Q: The target is a predicted nucleic-acid-binding protein from Devosia that contains a PIN domain.

Target sequence: MLGVDTNILVRFLADDDPVQTPLAIRLVGQEANHPYYVGLVVMAETYTVLTRVKKFPADRVISALRMVLRSDVFVVEDADIVREGLEDCERLGCGLADAIIARSHVARGCRATATFDIRAQRLDAMIAVEDCL

Starting nanobody sequence: QVQLVETGGGLVQAGGSLRLSCAASGNTDGIFVAGWFRQAPGKQRELVAAINALGVTYYADSVKGRFTISRDNTKGSVYLQMNSLKPEDTAVYYCAAEMLSRSSGARTYWGRGTQVTVSS

The two are predicted to dock like this:
């Protein structure tokens, strides 16, 4: 099983490079390699790159990553955590990385995650450092 | 898995406007690229406009500045706003959706088409 890194997904989804995008499309379409593995880090990084660097609207990025989750071409690490994390992004306007951190820590038995990040505190399971002292 | 139904075609005078709609039923989250093709009598089907999941658009040179494609990801609907219509835009317009698939990497579903007639 072959994994794909963040740049592959970004070129494929953003269609932003006249040399690398055609190669990424050919790779994703290569039936002999299906399925491709996509790690949690790659999903979180892809969200950040598409929203912050490429400046796509968050609702479009959420929709595109939902397509990745539902496609039988990809196998996504901890797909349920990613799916719920995308719902958090849609509802709360938070980043996918923060949603994955919060949800994965709760899945491991943490009651919450301490953070200095005010935006991350929109997530119920993210709490201010001051509230833990 | 996906069925596509076009609406909004009809007869319009040159210079007029029409808005085509494509309703998708089934798993609309799987649609990676959606678009509109047209086929005039005796001609080959040609791509008019396309839009991907992120909203990146393509337009044929013959329609740039006159046609606008958009997509409602929540409804799975695709729209083609056609302004400043010309008699040469007369064709059957087909909605198409490209789905990512293990068996072929991409699979295209087609609607039945809707007639657009532009009179001079």
């Amino acid at each position: 099983m072959l994994g794909v890194d963040t740049n592959i997904l970004v070129r494929f989804l953003a269609d932003d490079d006249p040399v690398q995008t055609p190669l990424a499309i050919r790779l994703v379409g290569q039936e002999a390699n299906h399925p491709y593995y996509v790690g949690l880090v790659v999903m979180a990084e892809t969200y950040t790159v598409l929203t912050r660097v490429k400046k796509f609207p968050a609702d479009r990025v959420i929709s595109a990553l939902r397509m990745v989750l539902r496609s039988d071409v990809f196998v996504v690490e901890d797909a349920d955590i990613v799916r719920e994390g995308l719902e958090d992004c849609e509802r709360l306007g938070c980043g996918l990385a923060d949603a994955i951190i919060a949800r994965s820590h709760v899945a491991r038995g943490c009651r919450a995650t301490a953070t200095f990040d005010i935006r991350a505190q929109r997530l119920d399971a993210m709490i201010a450092v001051e509230d833990c002292l | 898995q996906v069925q596509l139904v076009e609406t909004g075609g009809g007869l319009v005078q040159a210079g007029g406007s029409l808005r085509l709609s494509c309703a998708a039923s089934g798993n609309t989250d799987g649609i990676f690229v959606a678009g509109w093709f047209r086929q005039a009598p005796g001609k080959q089907r040609e791509l008019v406009a396309a839009i991907n999941a992120l909203g990146v658009t393509y337009y044929a040179d013959s329609v740039k500045g006159r046609f606008t494609i958009s997509r409602d990801n929540t409804k799975g609907s695709v729209y083609l706003q056609m302004n400043s219509l010309k008699p040469e835009d007369t064709a059957v317009y087909y909605c198409a959706a490209e789905m990512l698939s293990r068996s072929s990497g991409a699979r295209t579903y087609w609607g039945r088409g809707t007639q657009v007639t532009v009179s001079s």

A: Every structure and every change in binding discussed here is computed, and none is confirmed by measurement.

Q: The first design puts threonine in place of Leu100, a residue in the binder's CDR3 loop that rests against the target's Phe12. How does it fare?

A: It comes out ahead in the prediction and becomes the working design. Thr100 lies against the target's Val73 instead. The binder's Phe32 gains contact with target Val68, Ser71 and Phe74, while its Asn73 stops leaning on target Ser63. The smaller side chain may give Phe32 room to settle.

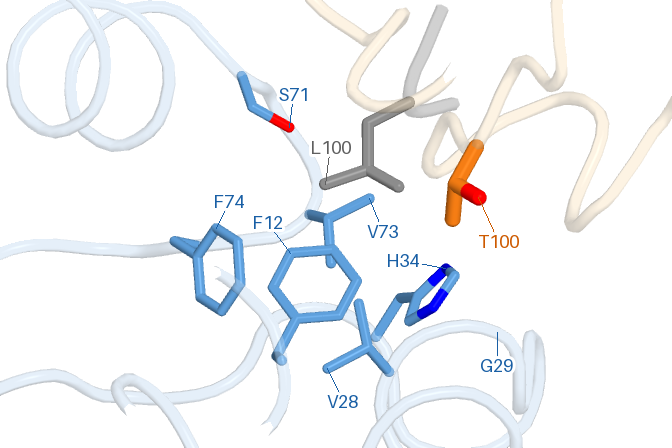
Threonine (orange) in place of the binder's Leu100 (gray), with target residues including Phe12 and Val73 in blue. Dashes in these pictures mark polar contacts in a single prediction; the text counts only contacts that most of the models share.

Q: What about phenylalanine in place of Asn52 in CDR2, with threonine in place of Ser103 and leucine in place of Gly105 in CDR3? Asn52 hydrogen-bonds to the backbone of target Leu13. The other two graze target Glu31, and Gly105 also brushes His34.

A: Predicted binding is far weaker, so the working design stays. No reliable bound arrangement emerges. Phenylalanine is bulky and cannot make asparagine's hydrogen bond, a plausible cause, but the three edits cannot be separated.

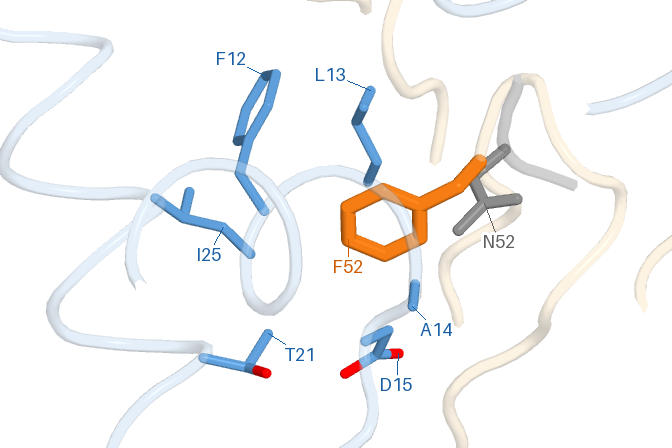
Phenylalanine in place of the binder's Asn52, with target Phe12, Leu13, Ala14 and Asp15.

Q: In CDR1, Gly30 only skims the target's Ser71. What happens with asparagine in place of Gly30?

A: The edit is computed to be favorable and is kept. Asn30 sits against target Ser71 and hydrogen-bonds to it and to Asp72, though the binder's Phe32 loses touch with target Val68. The amide probably gives this polar target loop partners that glycine cannot supply.

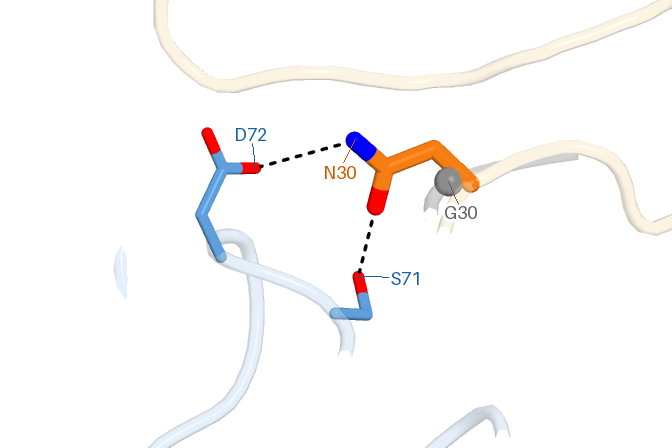
Asparagine in place of the binder's Gly30, with target Ser71 and Asp72.

Q: Next come valine in place of Ala53 in CDR2, and leucine in place of Met99 and serine in place of Gly105 in CDR3. Ala53 meets target Ala64 and Met67, Met99 has no stable contact, and Gly105 grazes target Gly29 and Glu31. What is the result?

A: Predicted affinity is higher, and all three edits carry forward. Val53 keeps the same partners, while Leu99 and Ser105 make no lasting contact. The binder's Phe32 regains target Val68, and its Arg102 gives up packing with target Pro35 and Asp72, plus a backbone hydrogen bond to the latter. Valine may fill its nonpolar spot better, but its contribution is not isolated.

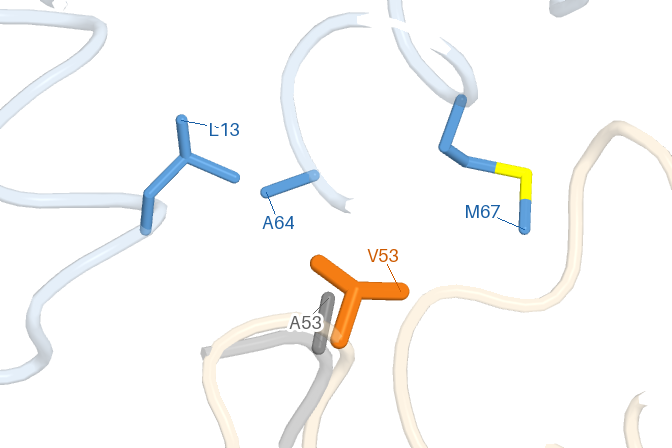
Valine in place of the binder's Ala53, with target Leu13, Ala64 and Met67.

Q: Leu54 in CDR2 nestles among the target's Leu13, Ala14, Leu50, Phe56, Arg60, Val61 and Ala64. How does histidine in place of Leu54 do?

A: It comes out far behind in the prediction and is dropped. The binder can no longer be placed on the target with confidence. This pocket is mostly hydrophobic, so a flat, polar ring likely fits poorly and is costly to bury.

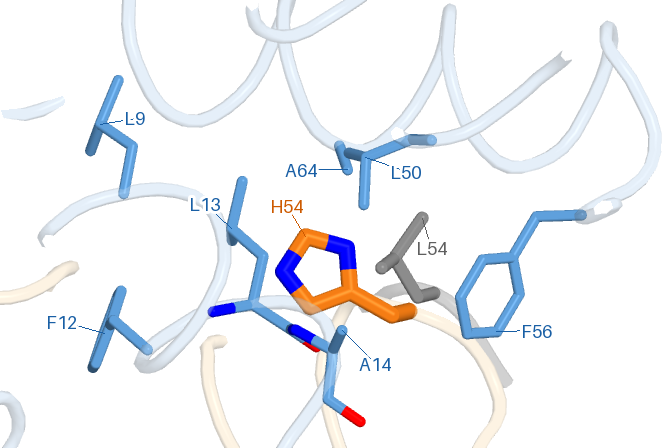
Histidine in place of the binder's Leu54, laid onto the earlier design's pose, with target Leu13, Leu50, Phe56 and Ala64.

Q: Consider arginine in place of Asp29 and arginine in place of Phe32 in CDR1, with glutamate in place of Ser101 in CDR3. Asp29 forms a salt bridge with target Arg70. Phe32 contacts target Phe12, Leu13, Met67, Val68, Ser71 and Phe74, and Ser101 brushes target Gly29. What follows?

A: Predicted binding is weaker, and the working design is unchanged. Arg29 touches target Arg70 and makes a backbone hydrogen bond to it, but brings like charges together. Arg32 lies against target Phe12 and Ile25 and forms a salt bridge with Asp15, while Glu101 skims target Asp72 and Val73. The binder shifts, gaining hydrogen bonds to target Asp15, Arg60 and Asp72 but losing those made by its Asn30. Charge repulsion and lost aromatic packing may both contribute.

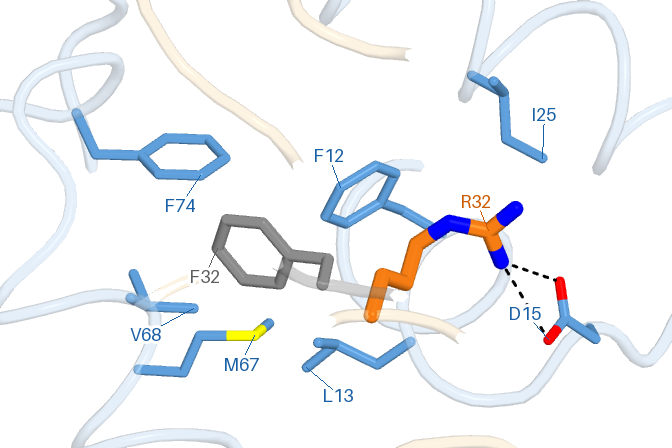
Arginine in place of the binder's Phe32, with target Phe12, Asp15, Ile25 and Met67.

Q: Another design has isoleucine in place of Leu54, asparagine in place of Ser101 and lysine in place of Arg102. Leu54 fills the hydrophobic pocket, Ser101 grazes target Gly29, and Arg102 in CDR3 has a salt bridge to target Glu31. Where does it land?

A: Predicted affinity is far lower, so it is set aside. Ile54 stays in the pocket but misses target Leu13 and Ala14, and neither Asn101 nor Lys102 holds a contact. The binder moves, and its Thr100 loses target Val28. The lost salt bridge could matter, as could the altered fit, but no single edit can be blamed.

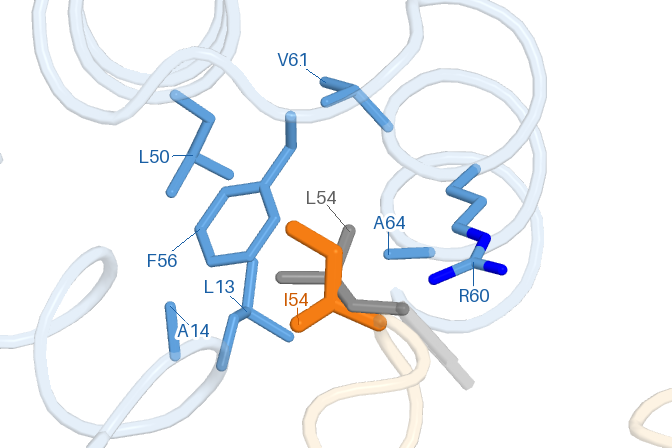
Isoleucine in place of the binder's Leu54, with target Leu13, Ala14, Leu50, Phe56 and Val61.

Q: And glycine in place of Leu54 alone, in that same pocket?

A: That is computed to be highly unfavorable, and the working design keeps leucine. No dependable pose is found. With no side chain, glycine presumably leaves the pocket empty and may also loosen the loop.

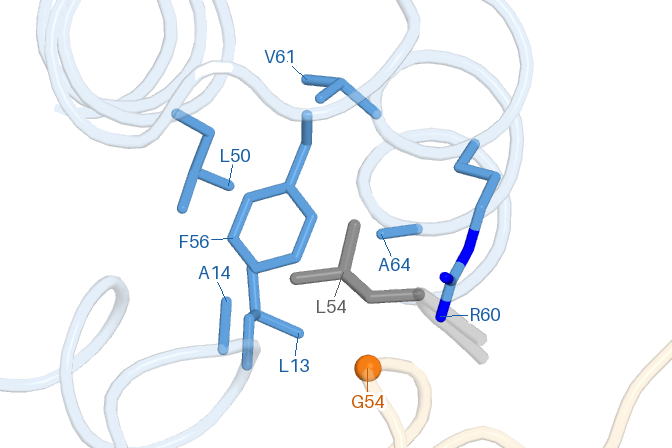
Glycine in place of the binder's Leu54, with target Leu50, Phe56, Val61 and Ala64.

Q: Thr57 in CDR2 has no consistent contact with the target. What does glutamate in place of Thr57 do?

A: Predicted binding is about the same, and the edit is not adopted. Glu57 does not engage the target either, so its charge probably stays in solvent.

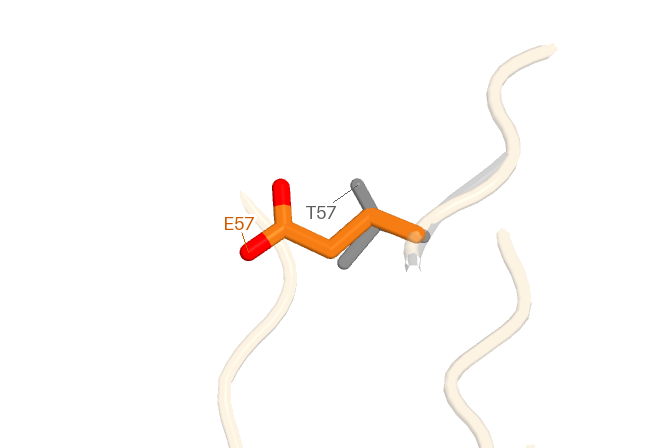
Glutamate in place of the binder's Thr57, with no target residue close enough to draw.

Q: How about lysine in place of Tyr58 in CDR2 and methionine in place of Arg107 in CDR3? Neither old residue has a steady hold on the target.

A: The pair comes out ahead in the prediction and joins the working design. Neither new residue makes a stable contact, although the binder's framework residue Asn73 gains packing against target Met67 and a backbone hydrogen bond to Arg70. The effect may be indirect, as contacts at the edited positions do not explain it.

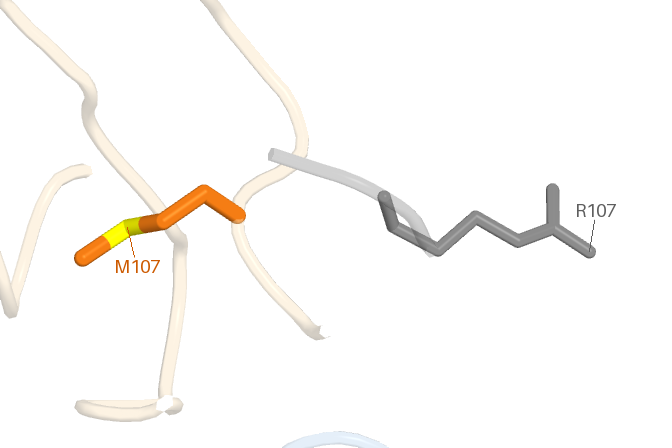
Methionine in place of the binder's Arg107, with the old binder laid onto the new pose and no target residue near enough to draw.

Q: The binder's Phe32 now sits among target Phe12, Met67, Val68, Ser71 and Phe74. What comes of tyrosine in place of Phe32?

A: Predicted affinity is lower, so phenylalanine stays. Tyr32 hydrogen-bonds to the backbone of target Phe12 but retains packing only with Phe12 and Met67. The binder shifts, picking up contact with target Ser63 and hydrogen bonds to Arg60, while its Asn30 loses its bonds to target Ser71 and Asp72. The hydroxyl's need for a polar partner may draw the ring out of its nonpolar seat.

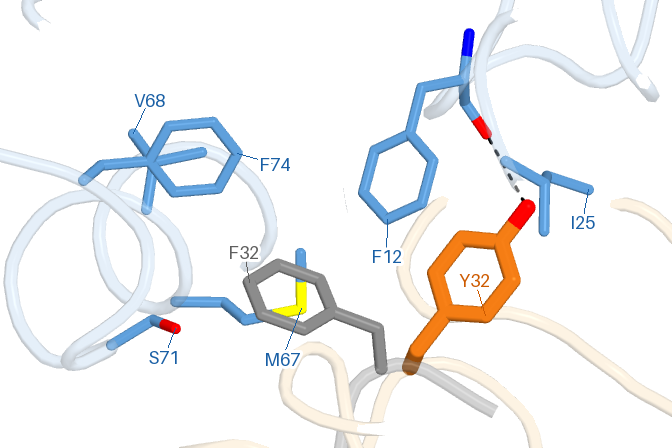
Tyrosine in place of the binder's Phe32, with target Phe12, Met67, Val68 and Phe74.

Q: What about serine in place of Asp29, the residue that lies against target Arg70 and pairs with its charge?

A: The design comes out roughly level in the prediction and is not carried forward. Ser29 still touches target Arg70 without the salt bridge, and the binder's Asn73 loses its backbone hydrogen bond to that arginine. The bridge seems to add little, perhaps because water competes for the charges.

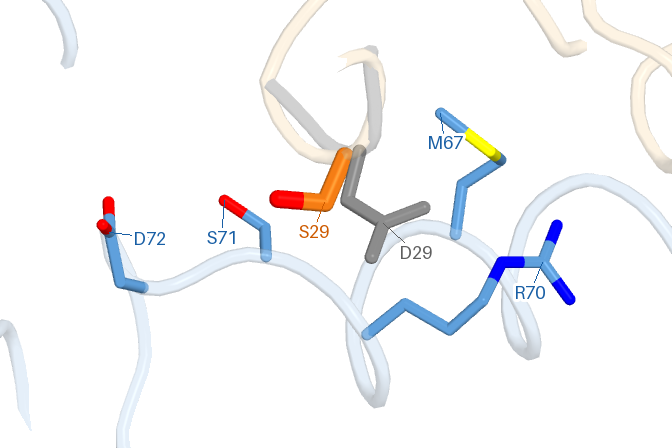
Serine in place of the binder's Asp29, with target Met67, Arg70, Ser71 and Asp72.

Q: In CDR3, take glycine in place of Ser101 and leucine in place of Ser103. Ser101 just reaches target Ile25, and Ser103 has no regular partner. How do they do?

A: Predicted affinity is essentially unchanged, and both serines remain. Gly101 grazes target Phe12 and Ile25, and Leu103 finds nothing steady to touch. These positions appear peripheral to the interface.

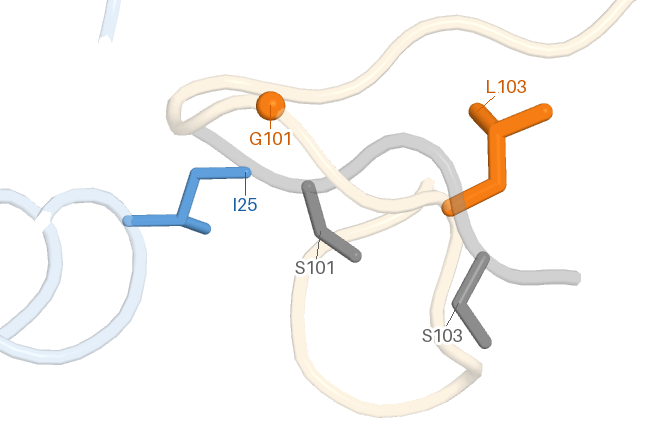
Glycine in place of the binder's Ser101 and leucine in place of its Ser103, with target Ile25.

Q: Suppose alanine goes in place of each of Ile31, Leu54 and Val56. Ile31 in CDR1 brushes target Met67, Leu54 occupies the pocket, and Val56 in CDR2 rests on target Ala14 and Phe56. What then?

A: Predicted binding is far weaker, and none of the edits is kept. The bound arrangement is too uncertain to show contacts. Trimming these side chains removes nonpolar surface, and the glycine result suggests that an underfilled pocket at position 54 is part of the cause.

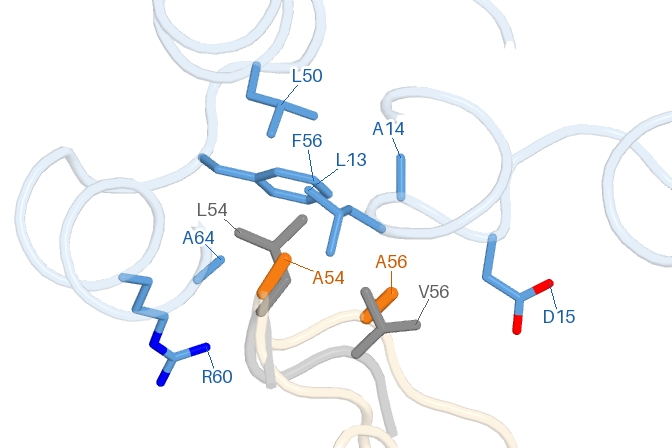
Alanine in place of the binder's Leu54 and Val56, with target Leu13, Ala14, Leu50 and Phe56.

Q: What about glutamine in place of Asp29, isoleucine in place of Leu54 and asparagine in place of Leu99? Asp29 has its salt bridge to target Arg70, Leu54 sits in the pocket, and Leu99 now skims target Phe12.

A: The combination is computed to be favorable and becomes the working design. Gln29 lies along target Arg70 and Ser71 and hydrogen-bonds to Asp72. Ile54 contacts target Leu50, Phe56, Arg60, Val61 and Ala64, and Asn99 has no lasting contact. Glutamine's longer reach may help, though no edit is isolated. Isoleucine has the same partners as in the earlier design that falls far behind, which suggests that its outcome depends on the accompanying residues.

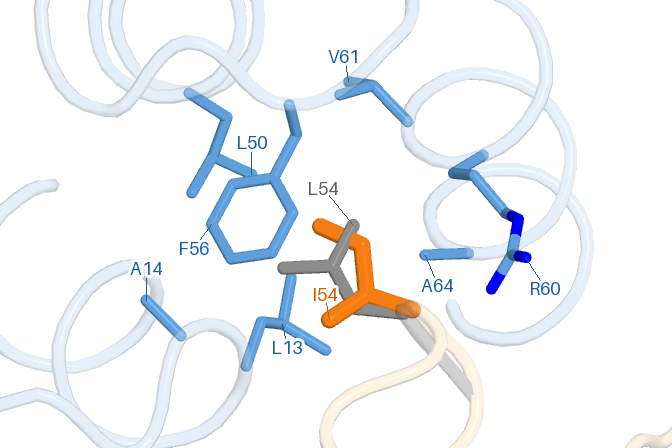
Isoleucine in place of the binder's Leu54, with target Leu50, Phe56, Arg60, Val61 and Ala64.

Q: Which design is best overall?

A: This last one, which comes out far ahead of the start in the prediction and has a confidently modelled interface. It carries Gln29, Asn30, Val53, Ile54, Lys58, Asn99, Thr100, Ser105 and Met107.

Final sequence: QVQLVETGGGLVQAGGSLRLSCAASGNTQNIFVAGWFRQAPGKQRELVAAINVIGVTKYADSVKGRFTISRDNTKGSVYLQMNSLKPEDTAVYYCAAENTSRSSSAMTYWGRGTQVTVSS

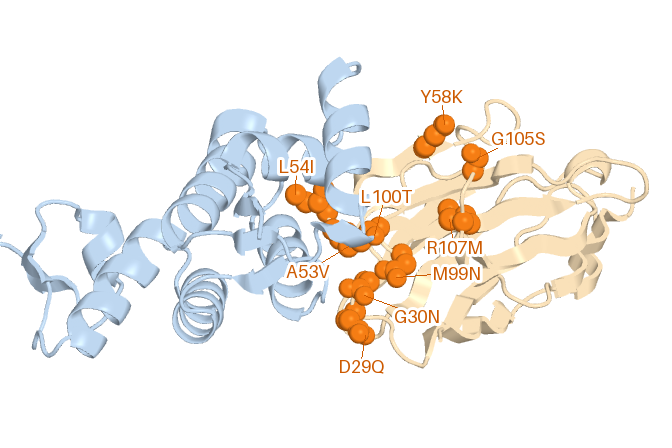
The whole final complex, with the target in pale blue, the binder in pale orange and side chains that differ from the start as orange spheres.

Q: So what does this target want from a binder?

A: The predictions favor a hydrophobic center built from CDR1 and CDR2. Binder position 54 calls for a large aliphatic side chain, leucine or in some settings isoleucine, in the pocket around target Leu50, Phe56, Val61 and Ala64. Valines at binder positions 53 and 56 flank it. Position 32 does best with phenylalanine, against target Phe12, Met67 and Val68.

Around that center, the predictions favor neutral amides that form hydrogen bonds. The binder's Asn30, and possibly Gln29, suit the target loop at Ser71 and Asp72, while its Asn52 bonds to the backbone of target Leu13 and its Asn73 to target Ser63. A salt bridge to target Arg70 appears optional.

They disfavor tiny or polar residues at binder position 54 and tyrosine at 32. On the less certain evidence of combined edits, they also argue against arginine at 29 or 32, a bulky ring at 52 and replacing Arg102. New polar contacts do not appear to repay a shift that costs the aromatic packing of Phe32 and the hydrogen bonds of Asn30.